# Mutating an antibody against acylphosphatase

Target sequence: MSDLASVQIAVYGLVQGVFFRYFTEQKARQLGLTGYVRNLPQEGTVEVRAEGERNKLETLINYLKVGPPTAKVTDVTTKWSEYTGGYFAFHIRH

Starting antibody Fv: VH: QVQLVQSGAEVKKPGSSVKVSCKVSGGSLRSYLYNWVRQAPGQGLEWMGRILTVLGTINYAQKFQGRVTITADESTSTAYMELSSLRSEDTAVYYCARGDDDLTFDIWGQGTMVTVSS VL: DIQMTQSPSSLSASVGDRVTITCQASQDIDNNLNWYQHKPGKAPNLLISDASSLQTGVPSRFSGSGSGTHFTFTISSLQPEDIATYYCQHAGSSNTLTFGQGTKLEIK

Structure prediction before any mutation:
């Protein structure tokens, strides 16, 4: 646990209404990450905030570049910051 | 109009198994979660498990883990729930229910009465 | 699995009364909680999603609030057609879904 981080992720494409948030939660939990995923009001955008080990966060980002089979991800952007410890689990947020 | 049409009522003996079907009429399995919920006489709703075929995921309630099997056949647009080692306490109405990406139950089947008696 | 505990298990009230039902989760579920109305012989009907979001076509006398582990459901002025059993339900996908045990509401 020597390299904990925080990352804000925006996922663009056909990513709403395709179980993207459910996919994200499953992967984040398998990786032991905390935070949230939500649909943004603008069409075709999903926001993820994730915290945990940097290597696990990078693995999550790679999953999000692909998404579930029903999604078409066109872009993923990230903003890294310091680990806060402010999340106790990973949730879908509305 | 999408409907969930379940198989008919069953009377079963203790120790046997039951398999309830839930056919999606006017739609496809692939885009939705299919949940199984039961209600025993005089009792509340009890979630048993769900399947999401597009992700290949199945989740079971801990109480039923090891006794329940949920499957789907996309070619016939039918979901199935099989409960084994039946006891009298398993006497209930069994429902399938469709869930969407927001994880709410928007369409319910008509229910299937399963009676377990000797 | 997350446990959902509703209170009270049954309730008798008069038309026009304010009715409050509570639901407690065994762990933090953020706002991932729905309220359903269930009348015998009918499918459950979603009233409130995400703790407080009133569904289209649901009368404004129904409301919900809360986050984390403690949630409330309120009928501001009870009507005769509100006789039903009400369930809270954890709606997240992190574990299994669970219903509260239900609250049976009757009119005096």
């Amino acid at each position: 646990m020597s390299d904990l981080a925080s990352v804000q992720i925006a996922v663009y494409g056909l990513v709403q209404g395709v179980f993207f948030r459910y996919f994200t939660e499953q992967k984040a939990r398998q990786l032991g990450l905390t935070g949230y995923v939500r649909n943004l009001p603008q069409e075709g955008t999903v926001e993820v905030r994730a915290e945990g080990e940097r290597n696990k966060l990078e693995t999550l980002i790679n999953y999000l570049k692909v998404g579930p089979p029903t999604a078409k991800v066109t872009d993923v952007t990230t903003k890294w910051s310091e680990y806060t410890g402010g999340y106790f689990a990973f949730h879908i947020r509305h | 109009q999408v409907q969930l049409v379940q198989s008919g009522a069953e009377v079963k003996k203790p120790g046997s198994s039951v398999k309830v079907s839930c056919k999606v009429s006017g739609g496809s399995l692939r885009s939705y979660l299919y949940n199984w919920v039961r209600q025993a006489p005089g009792q509340g709703l009890e979630w048993m498990g769900r399947i999401l075929t597009v992700l290949g995921t199945i989740n079971y309630a801990q109480k039923f883990q090891g006794r329940v099997t949920i499957t789907a056949d996309e070619s016939t647009s039918t979901a199935y729930m099989e409960l084994s080692s039946l006891r009298s306490e398993d006497t209930a109405v069994y429902y399938c229910a469709r869930g969407d990406d927001d994880l709410t139950f928007d369409i319910w089947g008509q229910g299937t009465m399963v009676t377990v008696s000797s | 699995d997350i446990q959902m505990t509703q209170s009270p298990s049954s309730l008798s009230a008069s038309v026009g009364d304010r009715v409050t039902i509570t639901c407690q989760a065994s762990q933090d579920i953020d706002n991932n909680l729905n309220w359903y109305q269930h009348k015998p012989g009918k499918a459950p009907n979603l009233l409130i999603s995400d703790a407080s979001s009133l569904q289209t076509g649901v009368p404004s006398r129904f409301s919900g609030s809360g986050s984390g582990t403690h949630f409330t459901f309120t009928i501001s002025s009870l009507q005769p057609e509100d006789i039903a059993t009400y369930y809270c339900q954890h709606a997240g996908s992190s574990n299994t879904l669970t219903f509260g045990q239900g609250t049976k509401l009757e009119i005096k």

The target is acylphosphatase. The starting heavy chain sits over target Phe19, Arg21, Tyr22 and Phe23 and the loop from Pro68 to Thr70. The light chain reaches target Glu25, Arg29 and the tail from His91 to His94.

Every structure here is a prediction, and every outcome is computed from those structures, not measured. Numbering runs sequentially along each chain, without a standard antibody scheme.

## Heavy-chain Asp100 to Lys, light-chain Asp30 to His

What happens when CDR-H3 and CDR-L1 each give up an acid?

Result: The design ranks lower than the start. Asp100 only grazed target Phe19, while Asp30 packed against target His91 and formed a salt bridge with Arg93. Losing that charge pair may matter, but the modelled pose is too uncertain to tell.

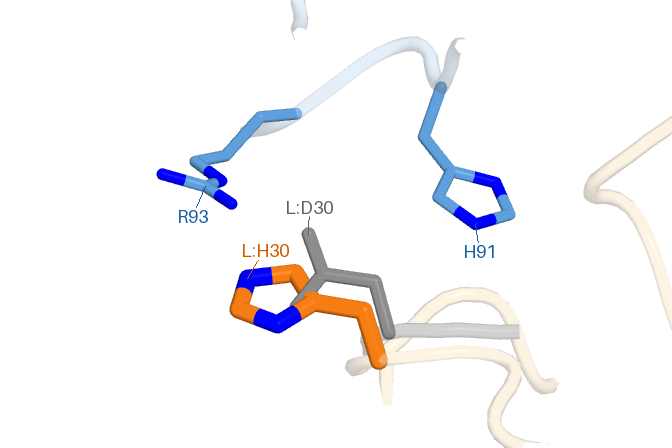
Light-chain Asp30 to His, overlaid on the earlier pose near target His91 and Arg93, with the old side chain gray, the new one orange and target residues blue. Throughout, dashed lines are the polar contacts of just the one model drawn; the discussion ignores those that don't recur across predictions.

## Heavy-chain Leu52 to Met, Asp101 to Arg

How do longer side chains fare in CDR-H2 and CDR-H3?

Result: The pair is predicted to be very harmful. Leu52 rested on target Phe19, and Asp101 hydrogen-bonded to that residue's backbone and paired with target Arg21. Arginine facing arginine could repel, though no reliable pose emerges to check this.

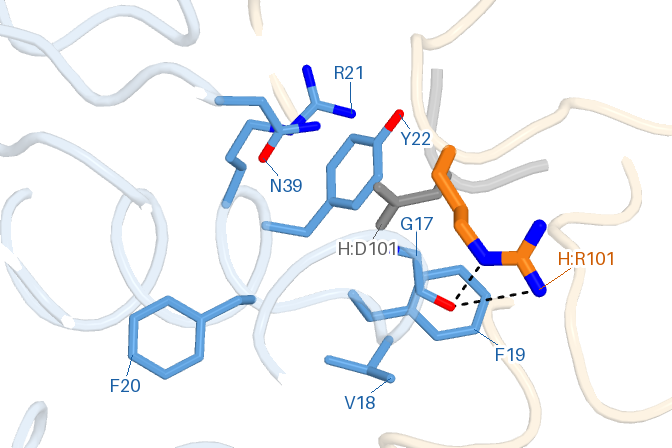
Heavy-chain Asp101 to Arg, with target Gly17 through Tyr22.

## Heavy-chain Ser31 to Asn, Thr57 to Tyr

What comes of enlarging residues in CDR-H1 and CDR-H2?

Result: This design ranks higher and becomes the running best. Thr57 merely brushed target Gln26, whereas tyrosine packs against both Gln26 and Tyr22. Asn31 stays marginal, so the ring is the likelier contributor. The gain comes despite light-chain Asp28 and Ser93 losing contacts.

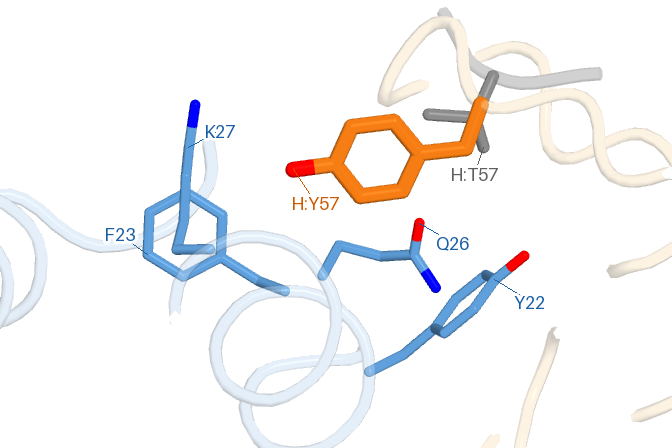
Heavy-chain Thr57 to Tyr, with target Tyr22, Phe23, Gln26 and Lys27.

## Heavy-chain Leu52 to Ile, Asp102 to Thr

Do beta-branched residues suit CDR-H2 and CDR-H3?

Result: The ranking holds level, and neither mutation is kept. Isoleucine covers target Phe19 and Tyr22 as leucine did. Thr102 gives up a salt bridge to target Arg21, which seems dispensable here, perhaps because heavy-chain Asp101 also pairs with that arginine.

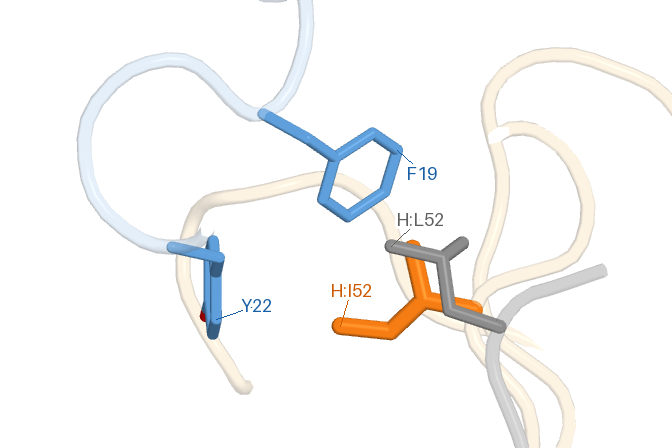
Heavy-chain Leu52 to Ile, with target Phe19 and Tyr22.

## Heavy-chain Leu52 to Ile, light-chain Ala91 to Glu and Asn95 to Asp

What if the same isoleucine comes with added acids in CDR-L3?

Result: The combination is predicted to be helpful, and all three mutations enter the running best. Asn95 only skimmed target Gln26 and Arg29, but Asp95 forms a salt bridge with Arg29. That is a plausible source of the gain, since Ile52 keeps the same partners and Glu91 hardly reaches target His94.

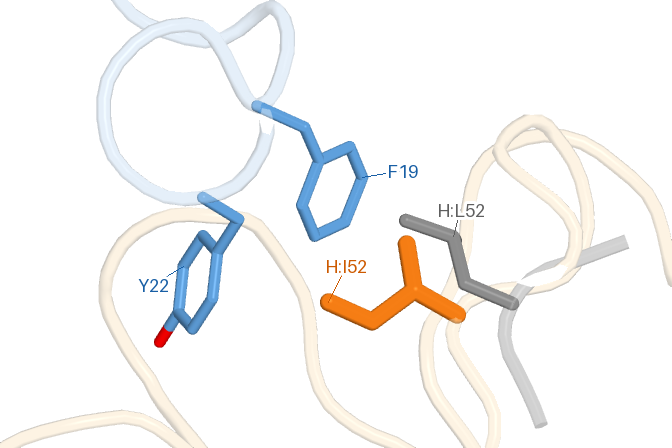
Heavy-chain Leu52 to Ile, beside target Phe19 and Tyr22.

## Heavy-chain Asp100 to Gly, Asp101 to Ser

How does CDR-H3 respond to smaller, neutral residues?

Result: The swap looks harmless in the prediction, leaving the running best unchanged. Position 100 remains peripheral. Ser101 loses the salt bridge to target Arg21 but keeps the packing on Gly17 and Phe19 and the hydrogen bonds to Phe19 and Arg21. Fit against this loop may matter more than charge.

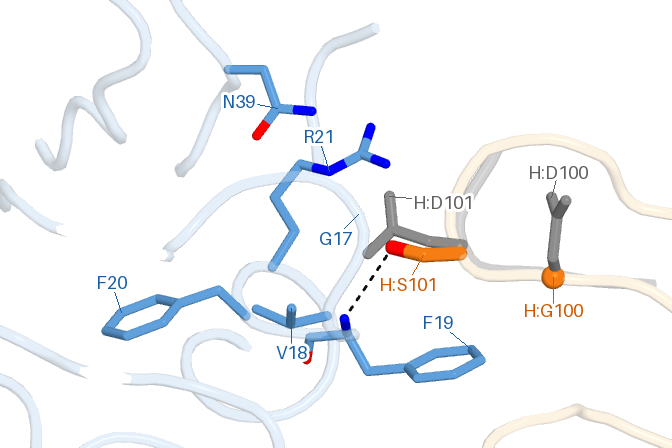
Heavy-chain Asp101 to Ser and Asp100 to Gly, with target Gly17 through Arg21.

## Heavy-chain Leu55 to Tyr, light-chain Gly92 to Asp and Asp95 to Phe

What do new rings in CDR-H2 and CDR-L3 do alongside a relocated acid?

Result: The design ranks lower. Leu55 nestled against target Tyr22, Phe23 and Pro68. Tyrosine still meets Phe23, but exchanges the others for Pro69. Phe95 forfeits the salt bridge to target Arg29, and neither it nor Asp92 finds a steady partner. Either the altered packing or the lost charge pair could be responsible.

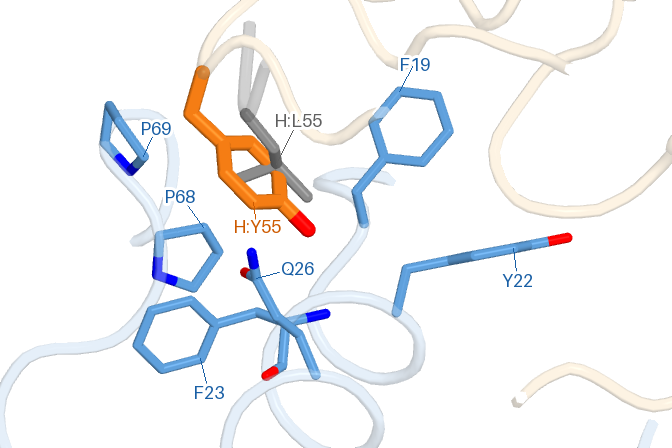
Heavy-chain Leu55 to Tyr, with target Tyr22, Phe23, Pro68 and Pro69.

## Heavy-chain Asp100 to Pro, light-chain Ser94 to Tyr

How do proline in CDR-H3 and tyrosine in CDR-L3 fare?

Result: The ranking barely moves, so both are left behind. Pro100 stays at the fringe of target Phe19. Position 94 leaves target Tyr22 and Glu25 to pack on Arg29 and Ala89, hydrogen-bonding to Arg29 and the Phe90 backbone. The new contacts apparently just offset the old.

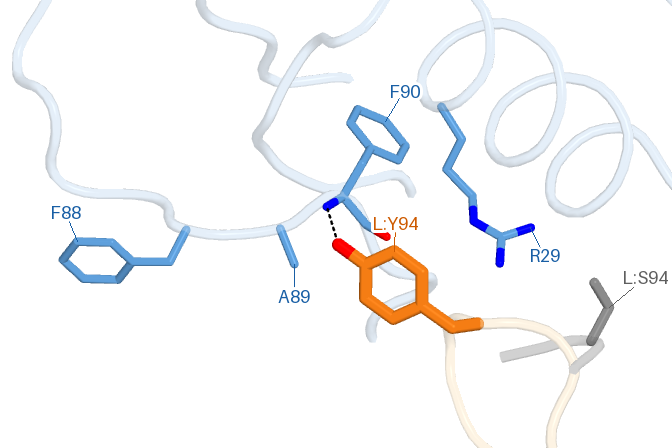
Light-chain Ser94 to Tyr near target Arg29, Ala89 and Phe90, with the old binder overlaid on the new pose.

## Heavy-chain Asp101 to Asn, light-chain Asn32 to Tyr and Asp50 to Ser

What follows from neutralizing CDR-H3 and CDR-L2 acids while enlarging a CDR-L1 residue?

Result: Together they are predicted to be harmful. Asn101 loses the salt bridge to target Arg21, but so did serine, without penalty. Tyr32 adds a hydrogen bond to target His94, while Ser50 loses a faint touch there. These contacts offer no clear explanation.

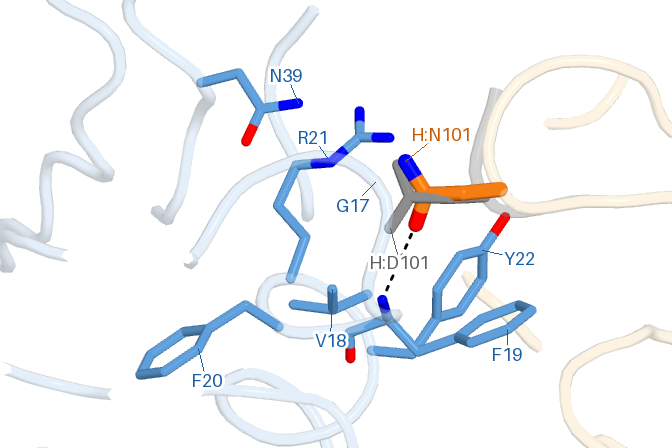
Heavy-chain Asp101 to Asn, with target Gly17 through Tyr22.

## Heavy-chain Tyr32 to Pro, Arg50 to Lys

Do these CDR-H1 and CDR-H2 positions matter?

Result: The design falls below the running best. Before and after, position 32 only grazes target Phe19, and position 50 only grazes target Tyr22. The contacts leave the drop unexplained, though the original residues may support the loops' shape.

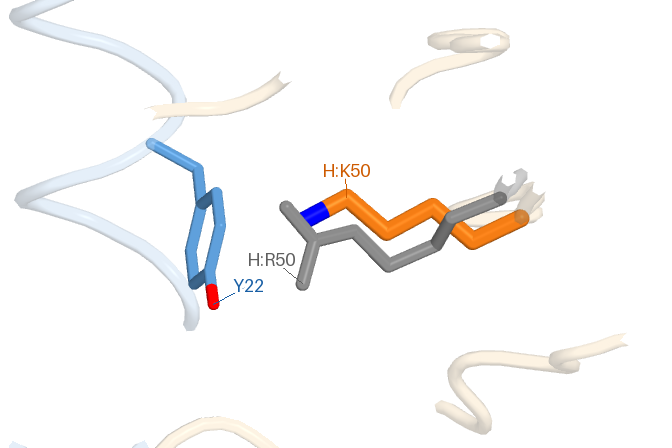
Heavy-chain Arg50 to Lys, with target Tyr22.

## Heavy-chain Leu33 to Asp and Asp100 to Gly, light-chain Asp95 to Asn

What happens when CDR-H1 gains an acid and both CDR3 loops lose one?

Result: The set is predicted to be harmless, and the running best stands. Asp33 still packs on target Phe19, and Gly100 remains marginal. Asn95 trades the salt bridge with target Arg29 for packing on Tyr22 and a hydrogen bond to Glu25. A neutral polar residue can apparently serve here too.

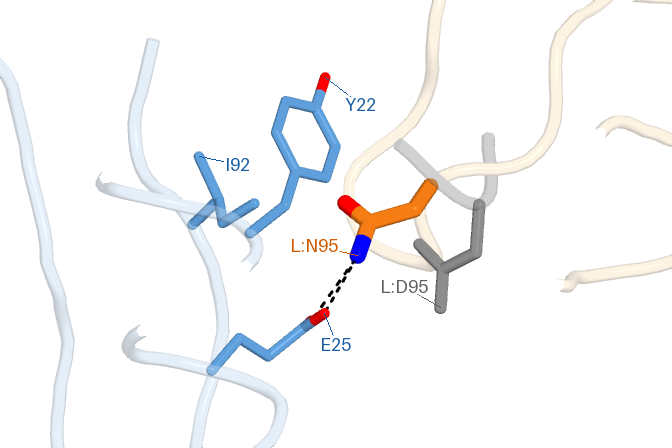
Light-chain Asp95 to Asn near target Tyr22 and Glu25, with the old binder overlaid on the new pose.

## Heavy-chain Asp102 to Asn, light-chain Glu91 to Ala and Asp95 to Glu

How sensitive are the CDR3 loops to these acids?

Result: The design ranks about the same and is set aside. Asn102 replaces the salt bridge to target Arg21 with a hydrogen bond, and Glu95 preserves the pairing with target Arg29. Ala91 is as marginal as glutamate was, suggesting that Glu91 contributes little.

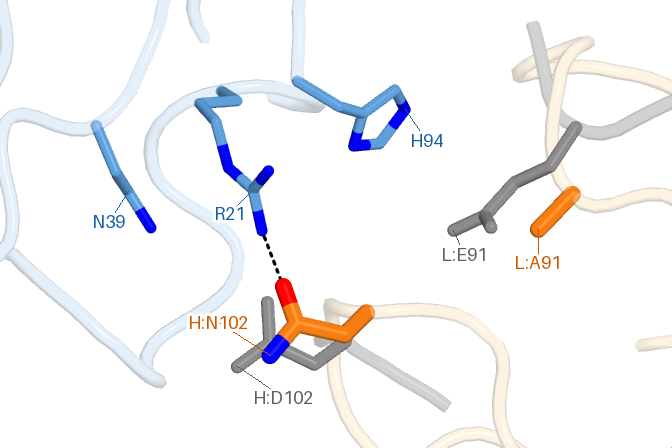
Heavy-chain Asp102 to Asn and light-chain Glu91 to Ala, with target Arg21 and His94.

## Heavy-chain Ile52 to Phe, light-chain Ser93 to Lys

What does extra bulk do in CDR-H2 and CDR-L3?

Result: The ranking drops sharply. Phe52 still meets target Phe19 and Tyr22, but heavy-chain Asp101 stops packing on Phe19, hinting at crowding. Lys93 exchanges serine's hydrogen bond to target Arg29 for packing on His91, bringing positive charge to an already basic area.

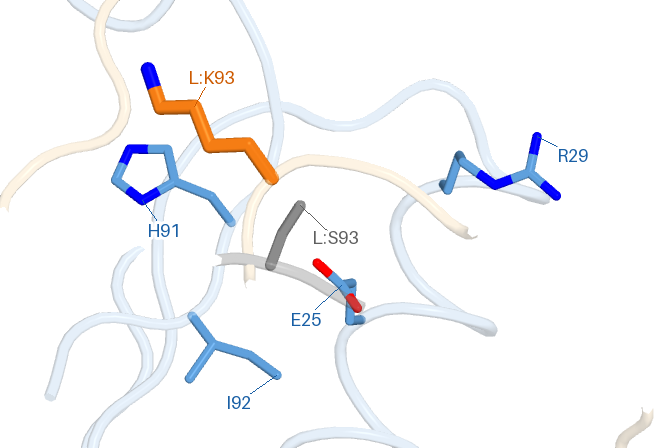
Light-chain Ser93 to Lys, with target Glu25, Arg29, His91 and Ile92.

## Heavy-chain Asp101 to Val, light-chain Glu91 to His

Can valine and histidine replace acids in the CDR3 loops?

Result: This design ranks far lower. Val101 still packs on target Gly17 and Phe19, but loses the Arg21 salt bridge and the hydrogen bond to the Phe19 backbone. Serine kept the latter, so polarity may be important here. Light-chain His91 makes little contact, though it cannot be excluded as a cause.

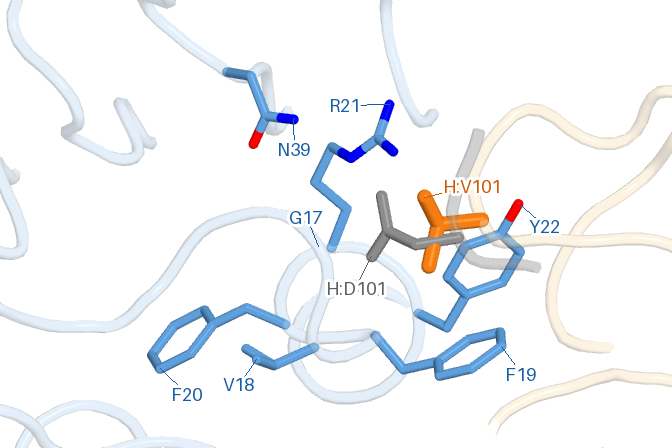
Heavy-chain Asp101 to Val, with target Gly17 through Tyr22.

## Heavy-chain Leu55 to Ala, light-chain Ser93 to His

What if a CDR-H2 residue shrinks while a CDR-L3 residue grows?

Result: The prediction is strongly harmful. Alanine abandons target Tyr22, Phe23 and Pro68 and only brushes Pro69. His93 retains a hydrogen bond to target Arg29 and adds packing there, so the vacated hydrophobic patch is the likelier cause.

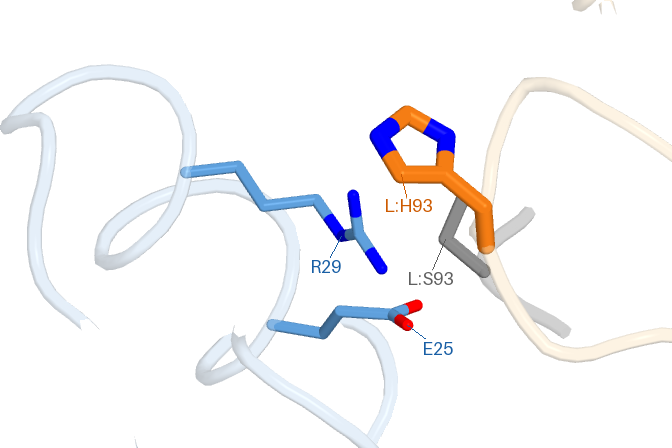
Light-chain Ser93 to His near target Glu25 and Arg29, with the old binder overlaid on the new pose.

## Heavy-chain Arg50 to Asn, light-chain Ser93 to Ala

How does trimming both CDR-H2 and CDR-L3 turn out?

Result: The design ranks lower. Asn50 loses a slight contact with target Tyr22, and Ala93 lacks the hydroxyl to bond with target Arg29. Both designs that replace heavy-chain Arg50 lose ground, although each carries another mutation.

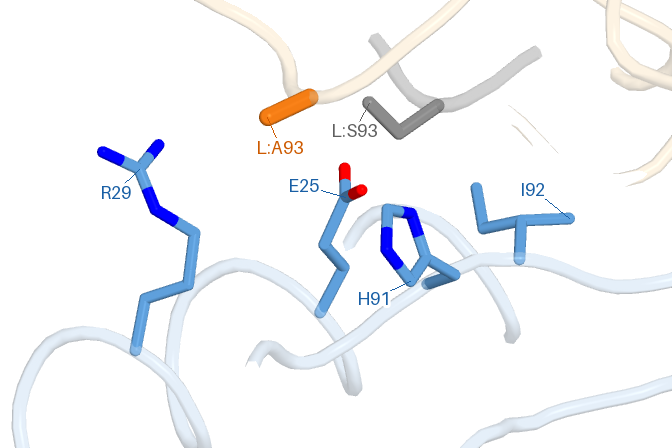
Light-chain Ser93 to Ala, with target Glu25, Arg29, His91 and Ile92.

## Heavy-chain Leu55 to Ile, light-chain Ser93 to Thr

What do close chemical relatives do in CDR-H2 and CDR-L3?

Result: The pair is predicted to be helpful, and both mutations are kept. Ile55 preserves the packing on target Tyr22, Phe23 and Pro68 and adds a backbone hydrogen bond to Gln26. Thr93 moves from target Arg29 to pack on His91. Heavy-chain Tyr57 also gains a hydrogen bond to target Glu25, while light-chain Ser94 loses its backbone bond there. Neither mutation can be credited alone.

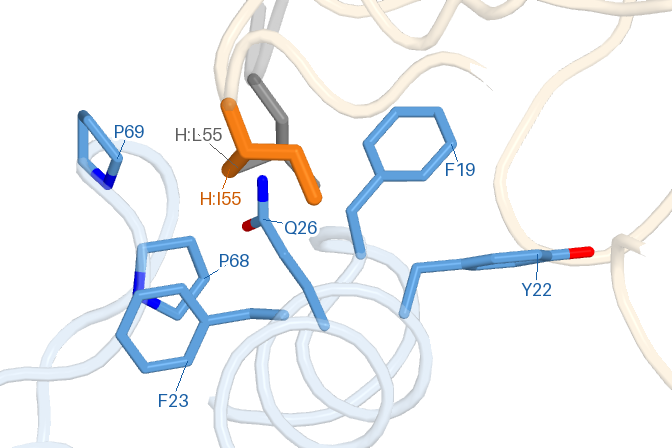
Heavy-chain Leu55 to Ile, with target Tyr22, Phe23, Gln26 and Pro68.

## The final design and what the target wants

That last design is the overall best, ranking far above the start with a confidently predicted interface. It carries heavy-chain Asn31, Ile52, Ile55 and Tyr57, and light-chain Glu91, Thr93 and Asp95.

Final sequence: VH: QVQLVQSGAEVKKPGSSVKVSCKVSGGSLRNYLYNWVRQAPGQGLEWMGRIITVIGYINYAQKFQGRVTITADESTSTAYMELSSLRSEDTAVYYCARGDDDLTFDIWGQGTMVTVSS VL: DIQMTQSPSSLSASVGDRVTITCQASQDIDNNLNWYQHKPGKAPNLLISDASSLQTGVPSRFSGSGSGTHFTFTISSLQPEDIATYYCQHEGTSDTLTFGQGTKLEIK

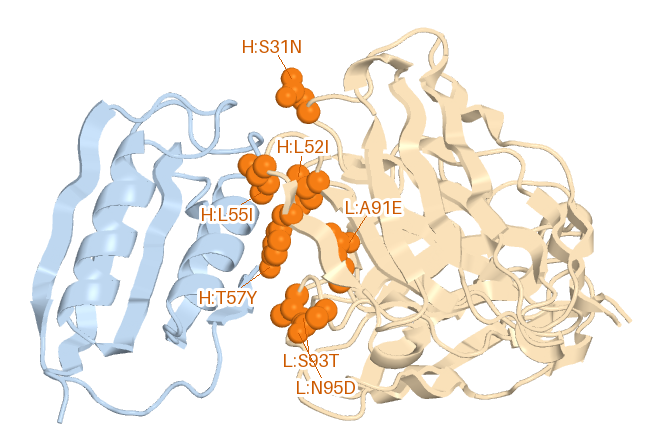
The final complex, with the target pale blue, the binder pale orange and side chains that differ from the start shown as orange spheres.

The predictions favor medium-sized aliphatic side chains at heavy-chain 52 and 55, covering target Phe19, Tyr22, Phe23 and Pro68, with tyrosine at heavy-chain 57 against target Tyr22 and Gln26. Heavy-chain 101 suits a small polar residue, aspartate or serine, that bonds to the backbone of target Phe19. On the light chain, they favor serine or threonine at 93 and an acid at 95 facing target Arg29, though asparagine is tolerated there. Heavy-chain 100 and 102 appear more forgiving.

Because mutations came in groups, the cautions are tentative. The predictions disfavor arginine or valine at heavy-chain 101, aromatics at heavy-chain 52 or 55, alanine at heavy-chain 55, replacement of heavy-chain Arg50, and large side chains at light-chain 93.